Student: The target is a YwqH-like family protein from Staphylococcus. Its site runs along two helices and the loop between them, mixing hydrophobic and charged side chains.

Target sequence: MSNKFAIRQQISQKNSEKIEKNTELTGLNGDLERLENALKDVKSAKDDFNQAKSSYDKTKITDSDWKGETRNKSNKKKQEINSELKNVNQDFENAENDLEDDISKKNKEIKGVENQISKLSHDIKVLEAKL

The starting design is an 84-residue minibinder with two helices: MLRSALRAALREFRILEQLVDDVREAMLRRLDRAEVNAGGINGEILDGLRDRLDGRFDKIRVLPLEQYRDLLEAQRRERRRRRR

In silico complex, binder last:
């Protein structure tokens, strides 16, 4: 009666597209897991560093016996050390922010592909009802 | 007096040396593993982080040694003044 052969061909094509989108989704979820694991490793390294830095901060001693030029040179070296320690945290935070941005982009890609799969499933269901 | 400050500086040096040794190796292993697993996805981010941190840890290790050397020289000058 109706052209059911053409409807079945459309269903077959949409099922093939759905398979391709599911393959893409699997790849995107793998990418997300890799990004999340990398972020976890960066955060764990940062936490280990800050735990060790806390031990250093607790051992700093102001010695009032220091005088003149030697005290000034020592204070300048301590400031350089503290600046480098702060820069380590900034480097971790910058990398964390970049990874978090990539994770956010990957999640948006995943949601887009999931929406495409849902649309294909709906289209197939509508076509099947015409059989 | 200077002896107390030298002990404090040596303690700070040992703490920072241990910090560098403990964190650098563990961190670099985590970053190397993440780069292999990522298959290039975050390679530039992780390579950049690793290179920057290597440079900073080298500096953090050297600066306390320079501080300790400065303190030791100050102690030697004080001893010479007190002797004669």
């Amino acid at each position: 009666m109706s052209n059911k052969f053409a409807i079945r061909q459309q269903i077959s094509q949409k099922n093939s597209e759905k398979i391709e989108k599911n393959t893409e989704l699997t790849g995107l979820n793998g990418d997300l897991e890799r990004l999340e694991n990398a972020l976890k490793d960066v955060k764990s390294a940062k936490d280990d560093f800050n735990q060790a830095k806390s031990s250093y901060d607790k051992t700093k001693i102001t010695d009032s016996d220091w005088k003149g030029e030697t005290r000034n040179k020592s204070n300048k070296k301590k400031q350089e050390i503290n600046s480098e320690l702060k820069n380590v945290n900034q480097d971790f935070e910058n990398a964390e922010n970049d990874l978090e941005d990539d994770i956010s982009k990957k999640n948006k890609e995943i949601k887009g592909v999931e929406n495409q799969i849902s649309k294909l499933s709906h289209d197939i269901k509508v076509l099947e009802a015409k059989l | 007096m200077l002896r107390s400050a030298l002990r404090a500086a040596l303690r700070e040096f040992r703490i920072l040396e241990q910090l560098v040794d403990d964190v650098r190796e563990a961190m670099l292993r985590r970053l190397d593993r993440a780069e292999v697993n990522a298959g290039g996805i975050n390679g530039e981010i992780l390579d950049g982080l690793r290179d920057r941190l290597d440079g900073r840890f080298d500096k953090i290790r050297v600066l306390p040694l320079e501080q300790y050397r400065d303190l030791l020289e100050a102690q030697r000058r004080e001893r010479r003044r007190r002797r004669r």

How should I read the outcomes?

Tutor: Every structure and outcome here reflects a prediction model's picture of the interface rather than an experiment. Each round mutates the parent sequence, meaning the best binder so far, and is compared with it.

Student: Round 1 is M1S+R30L. Binder M1 grazes target D63 and D65, while R30 lies against target S44 and A45 and forms a salt bridge with D48. What happens?

Tutor: The modelled interaction is essentially unchanged, so the parent sequence stays. S1 grazes target D65, and L30 rests on target D41 and V42. That packing may offset the lost salt bridge.

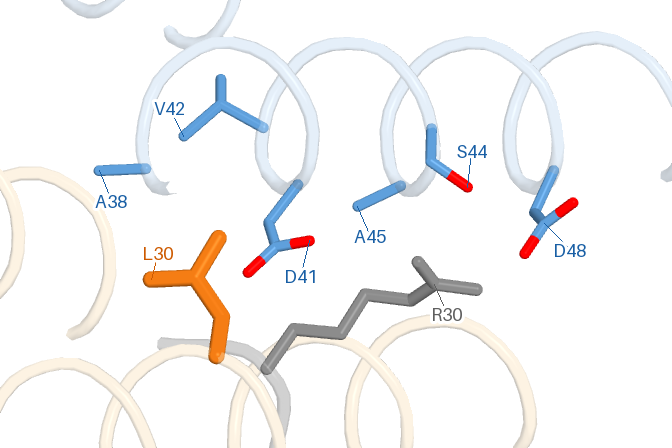
R30L is shown near target D41, V42, S44, A45 and D48, with the old side chain gray, the new one orange and target residues blue. Each close-up shows one of several predicted models, with close polar atoms joined by dashes; the text counts only contacts that most of the models share.

Student: Round 2 is A38M+L53F. Binder A38 brushes target R34, and L53 sits against target V88 and F92.

Tutor: This brings a large predicted loss. M38 reaches target L35 and A38, and F53 adds target D91 to its neighbors. The extra bulk may crowd the helices, though neither mutation can be blamed alone.

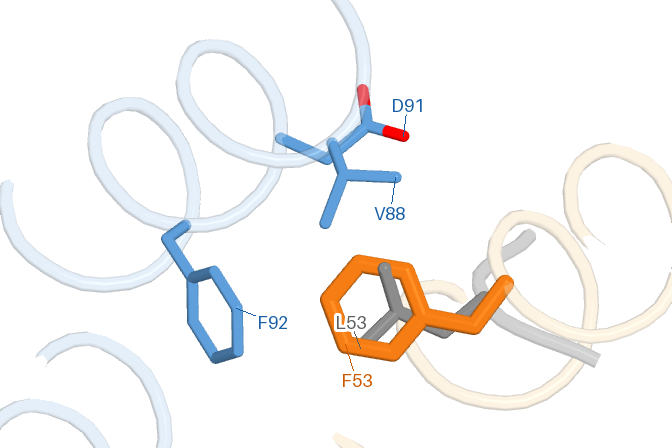
L53F is shown with target V88, D91 and F92.

Student: What about round 3, N42V+R56N? Binder N42 touches target L35 and L99. R56 forms salt bridges with target E84 and D91 and lies along N87 and V88.

Tutor: The modelled interaction gets weaker. V42 keeps its neighbors and adds target A38. N56 touches target V88 and hydrogen-bonds to D91, but both salt bridges are gone, plausibly the main cost on this acidic stretch.

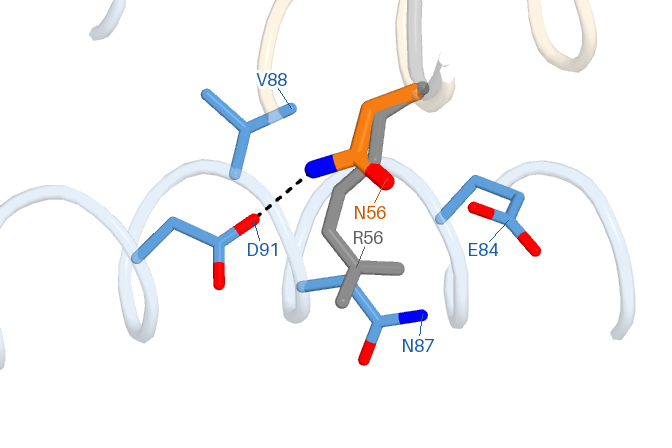
R56N is shown with target E84, N87, V88 and D91.

Student: Round 4 is E66Q+R77E. Binder E66 has a salt bridge to target K77, while binder R77 has no lasting contact.

Tutor: The prediction holds level. Q66 only skims target K77, and E77 stays out of contact, suggesting that this salt bridge contributes little.

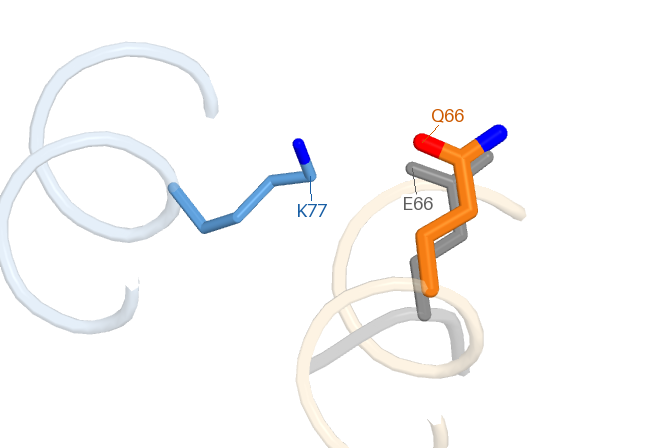
E66Q is shown beside target K77.

Student: Round 5 combines I15K+I45L+L53V. Binder I15 contacts target Y56 and T59, I45 meets target A95 and D98, and L53 meets target V88 and F92.

Tutor: The modelled interaction becomes much weaker. L45 keeps the same partners, but K15 loses target Y56 and V53 hardly reaches target V88 and D91. Poorer hydrophobic packing at 15, 53 or both is the likely cause.

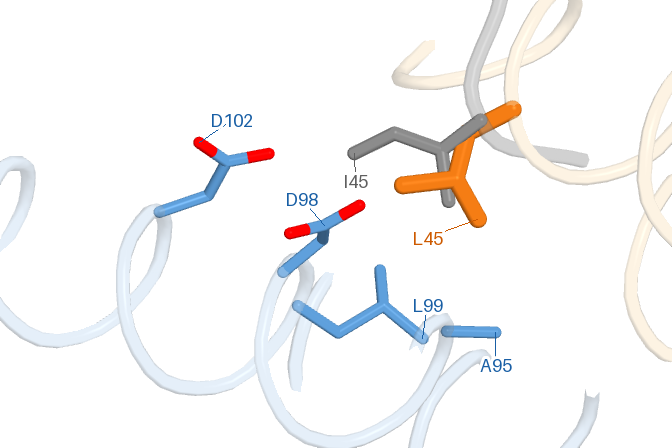
I45L is shown with target A95, D98, L99 and D102.

Student: Round 6 is F57W+D70N. Binder F57 rests against target F49, and D70 grazes target K77.

Tutor: The predicted loss is large. W57 still meets target F49 and N70 brushes target K73, but binder I60, P64 and Q67 lose packing against target L85, I81 and K77, respectively. The larger ring may wedge the second helix away.

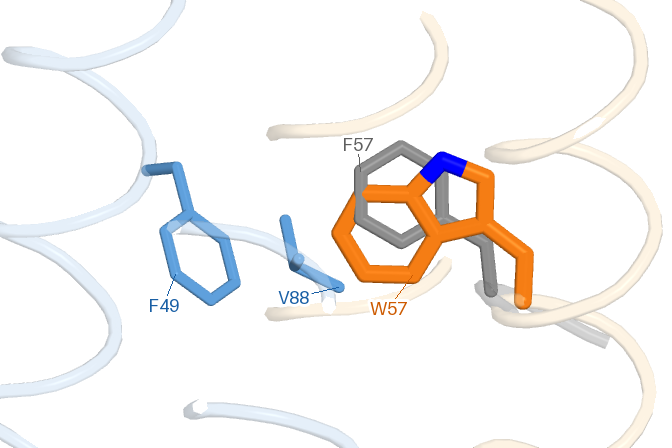
F57W is shown with target F49 and V88.

Student: And round 7, S4N+E12Q+L19Y? Binder S4 has no stable partner, E12 touches target Y56, and L19 touches target A52.

Tutor: A much weaker modelled interaction results. N4 remains free, Q12 adds target I61 and a hydrogen bond to the T59 backbone, and Y19 adds target S55. However, binder I15 loses target Y56 and L16 loses target I81. Perhaps tyrosine's bulk displaces these neighbors.

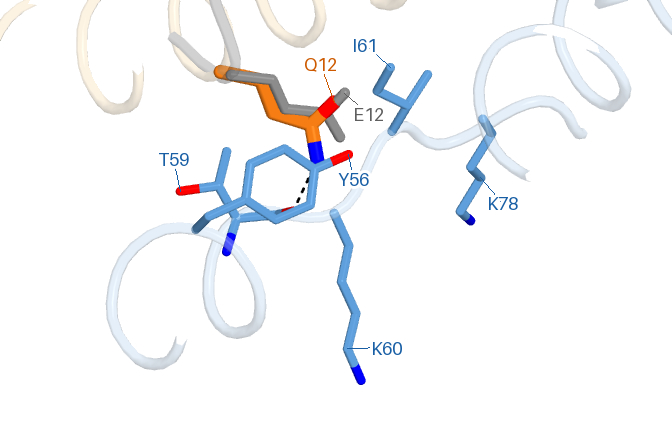
E12Q is shown with target Y56, T59 and I61.

Student: Round 8 is L2Q+L19D+D70E. Binder L2 lies on target W66, L19 on target A52, and D70 just reaches target K77.

Tutor: It gives a large predicted loss. Q2 and D19 have no lasting contacts, E70 skims target K73, and binder I15 and L16 lose the same partners as before. Replacing leucines with polar or charged groups probably undoes hydrophobic packing.

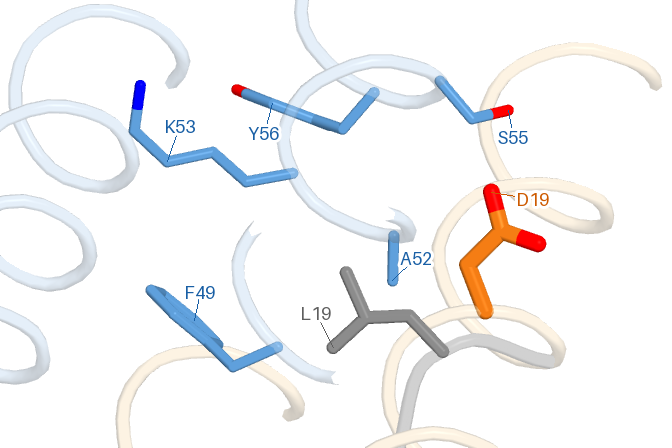
L19D is shown with target F49, A52, K53 and Y56.

Student: Round 9 brings A34E+P64L+D70E. Binder A34 contacts target A38, P64 contacts target I81, and D70 brushes target K77.

Tutor: There is no appreciable predicted change. E34 adds target N37 but approaches the like-charged D41, L64 keeps target I81, and E70 stays at the fringe. Small gains and costs may cancel.

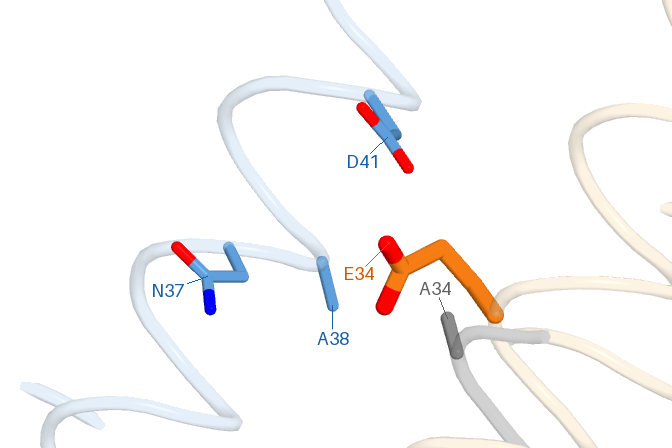
A34E is shown with target N37, A38 and D41.

Student: Round 10 is L2F+I45W. Binder L2 touches target W66, and I45 touches target A95 and D98.

Tutor: The modelled interaction stays about as strong. Both aromatic replacements keep those partners, so these positions seem to have room for bulk without profiting from it.

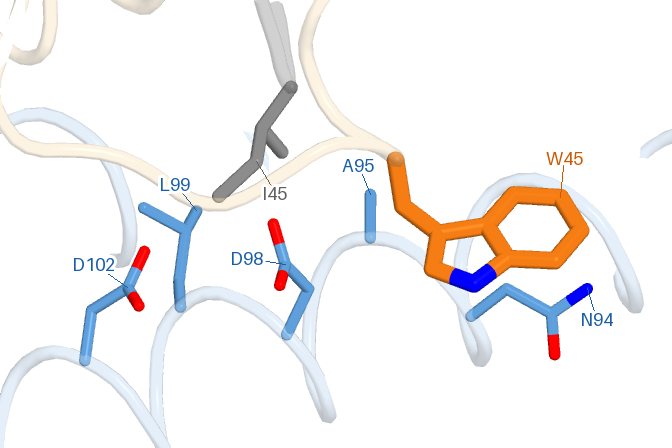
I45W is shown with target A95, D98 and D102.

Student: How does round 11, E12T+L19Y, fare? Binder E12 lies against target Y56, and L19 against target A52.

Tutor: The modelled interaction gets far weaker. T12 only grazes target T59 and I61, and Y19 holds no steady contact. Binder I15 and L16 again lose packing, as in every round that replaces L19, which implicates that position without isolating it.

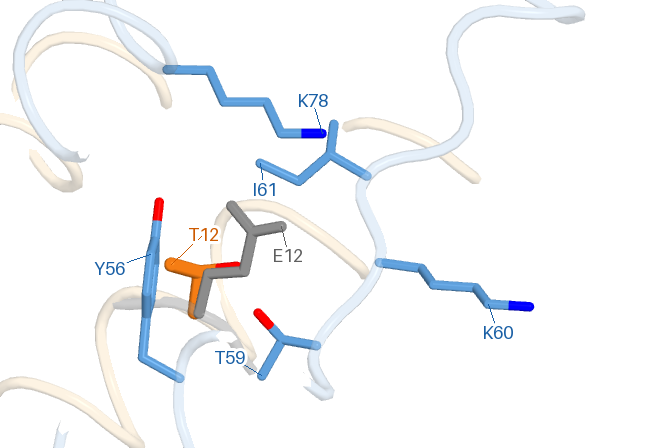
E12T is shown with target Y56, T59 and I61.

Student: Round 12 is I15K+A38E+E66W. Binder I15 meets target Y56 and T59, A38 skims target R34, and E66 pairs with target K77.

Tutor: A large predicted loss follows. K15 leaves the interface, while E38 and W66 only brush target R34 and K77, respectively. I15K, shared with round 5, is a reasonable suspect, since lysine replaces a compact hydrophobic group beside an aromatic ring.

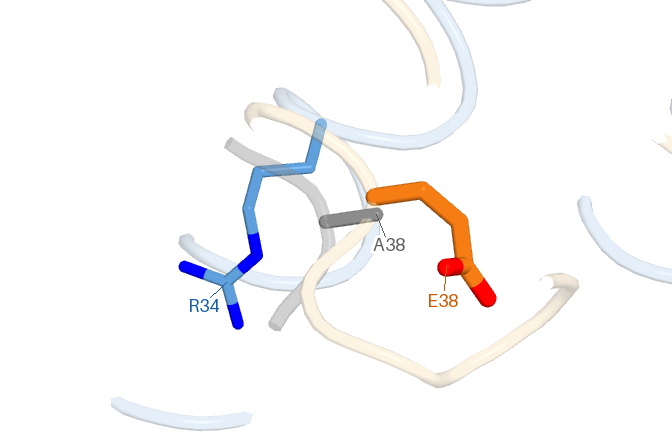
A38E is shown beside target R34.

Student: Round 13 is I45R+E66Q+D70I. Binder I45 sits on target A95 and D98, E66 forms its salt bridge with target K77, and D70 grazes that lysine.

Tutor: This is a predicted gain, and it becomes the parent sequence. R45 keeps target D98 and forms a salt bridge with D102. Q66 hydrogen-bonds to target K77, and I70 lies along target K73 and K77. Arginine suits an acidic patch, and isoleucine can cover the lysines' hydrocarbon stems. Since round 4 included E66Q and changed little, the other two mutations are likelier contributors.

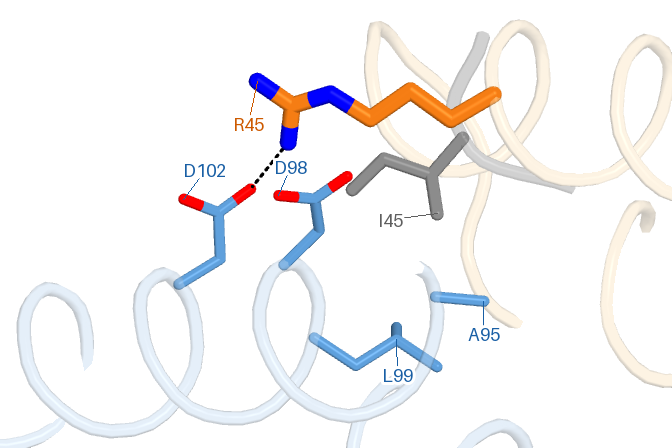
I45R is shown with target A95, D98, L99 and D102.

Student: Round 14 is R52Q+I70L. Binder R52 has a salt bridge to target D91, and I70 contacts target K73 and K77.

Tutor: The modelled interaction weakens, so neither mutation is kept. L70 retains both lysines, and Q52 hydrogen-bonds to target D91. Losing the charge pair is a plausible cause, though leucine's different shape could also matter.

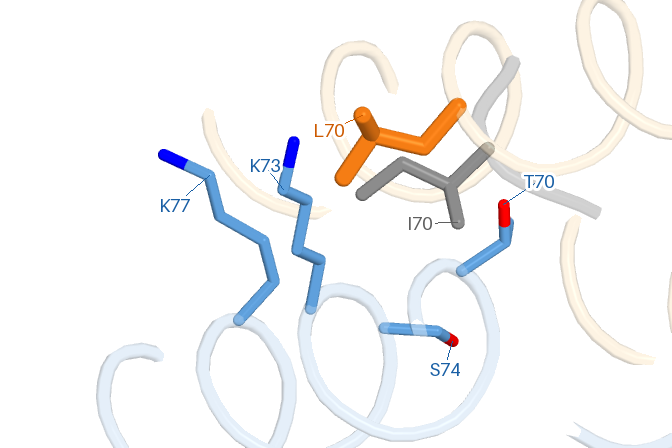
I70L is shown with target T70, K73, S74 and K77.

Student: Round 15 is M27T+Q67N. Binder M27 touches target A45 and F92. Q67 hydrogen-bonds to the side chain and backbone of target S74 and touches K77.

Tutor: The modelled interaction gets stronger, and both mutations join the parent sequence. T27 keeps only target A45, and N67 keeps target K77 and the S74 side-chain bond. Binder R30 gains a salt bridge to target D41. Shorter side chains may let the helices settle better, but the contacts don't clearly explain the gain.

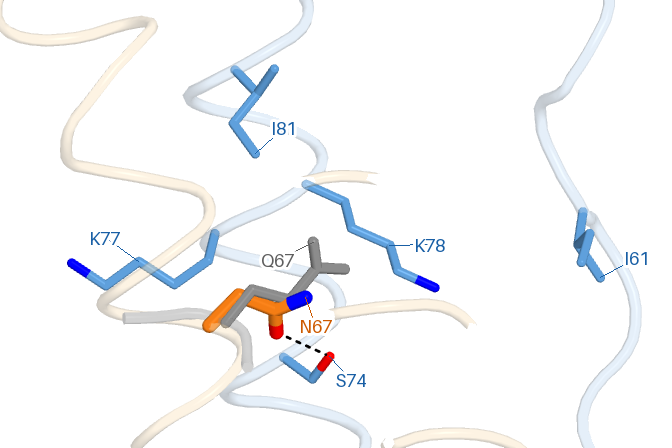
Q67N is shown with target S74, K77 and K78.

Student: Round 16 is E12Q+Q75F. Binder E12 now touches and hydrogen-bonds to target Y56, while Q75 has no regular partner.

Tutor: The prediction is about even. Q12 touches target Y56 and I61 without that hydrogen bond, and F75 finds no partner. The bond appears dispensable.

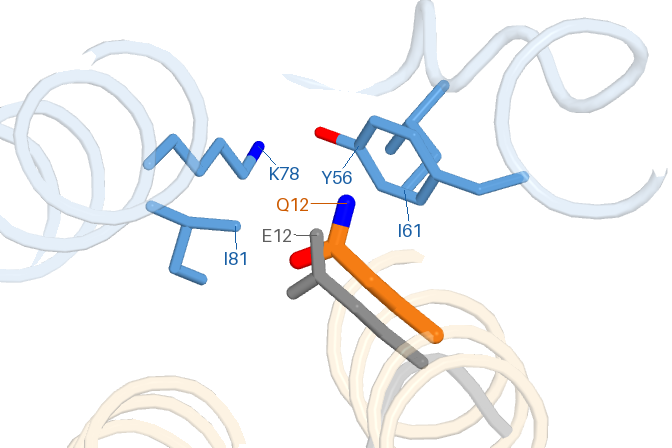
E12Q is shown with target Y56, I61, K78 and I81.

Student: What of round 17, E12Q+R30L+K59R? Binder E12 bonds to target Y56, R30 has salt bridges to target D41 and D48, and K59 has one to target E84.

Tutor: Neither a gain nor a loss is predicted. Q12 stays against target Y56, L30 rests on target D41, S44 and A45, and R59 preserves the bridge to target E84. Packing may again compensate for the missing charge at 30.

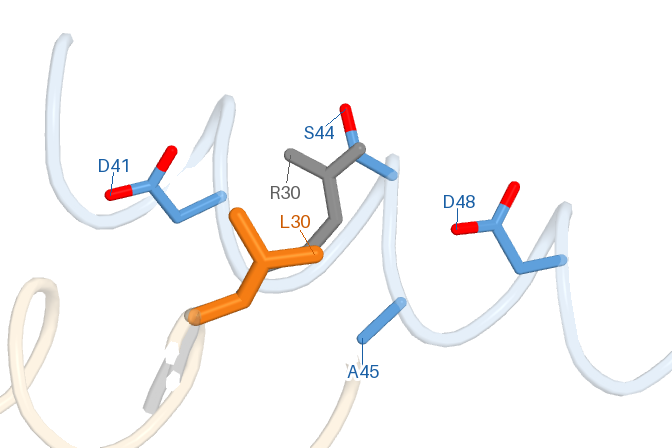
R30L is shown with target D41, S44, A45 and D48.

Student: Round 18 is A9H+E12Q+N37S. Binder A9 has no lasting contact, E12 bonds to target Y56, and N37 leans on target R34.

Tutor: The modelled strength is much the same. H9 hydrogen-bonds to target D63, both H9 and Q12 reach target I61, and S37 bonds to the backbone of target R34. These hydrogen bonds may merely replace ones made with water.

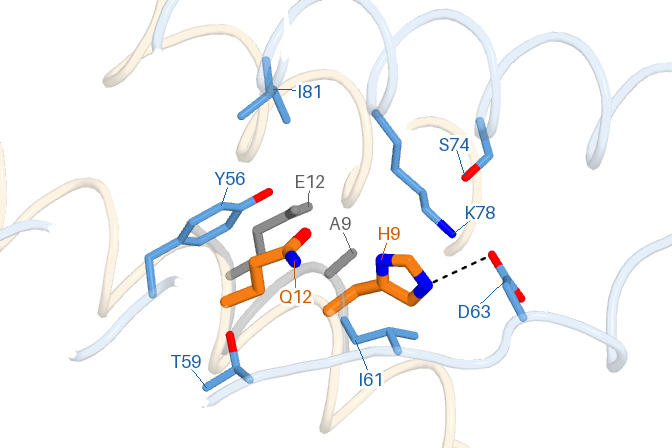
E12Q and A9H are shown with target Y56, T59, I61 and D63.

Student: Round 19 is M1S+E35M+N67D. Binder M1 touches target D65, E35 has no steady partner, and N67 bonds to target S74 and touches K77.

Tutor: The prediction hardly moves, and the parent sequence stays. The S1 backbone bonds to target D65, and M35 remains free. D67 keeps its partners and adds a salt bridge to target K78, perhaps too exposed to add much.

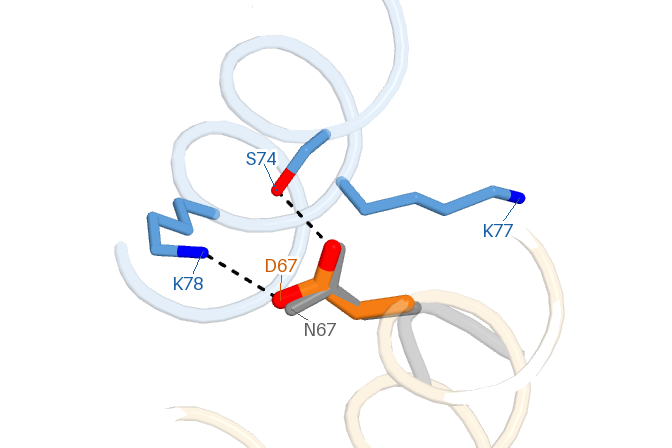
N67D is shown with target S74, K77 and K78.

Student: Which design comes out best overall?

Tutor: The one from round 15, a large predicted gain over the start. It carries M27T+I45R+E66Q+Q67N+D70I.

Final sequence: MLRSALRAALREFRILEQLVDDVREATLRRLDRAEVNAGGINGERLDGLRDRLDGRFDKIRVLPLQNYRILLEAQRRERRRRRR

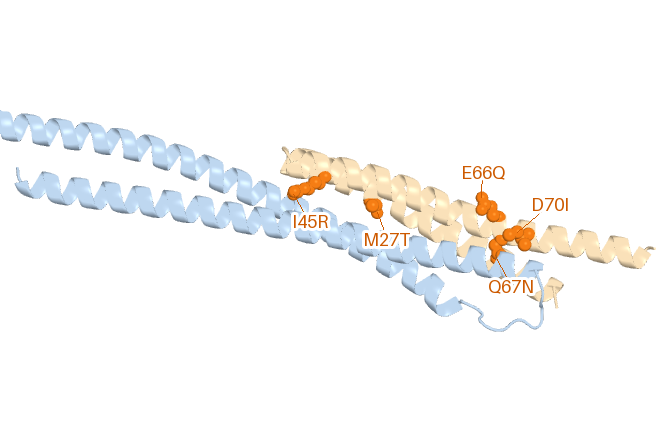
The final complex is shown with the target pale blue, the binder pale orange and side chains that differ from the start as orange spheres.

Student: So what does this target want from a binder?

Tutor: The predictions favor a closely fitted hydrophobic middle. Binder I15, L16 and L19 cover the region around target F49, A52, Y56 and I81, while binder L53 and F57 meet target V88, F92 and F49. Every round that changes 15, 19, 53 or 57 gives a large predicted loss, although mutations always come in groups, so individual roles remain inferences.

Around that middle, the predictions favor arginines at binder 45, 52 and 56, facing target D102, D91 and E84. They also favor isoleucine at 70 along target K73 and K77, and the combination of threonine at 27 near target A45 with a short hydrogen-bonding side chain at 67 near target S74. Binder 30, 34 and 64 appear more forgiving.

The changes to avoid, by these predictions, are charge at binder 15 or 19, larger rings at 19, 53 or 57, a smaller side chain at 53, and neutral replacements for R52 or R56.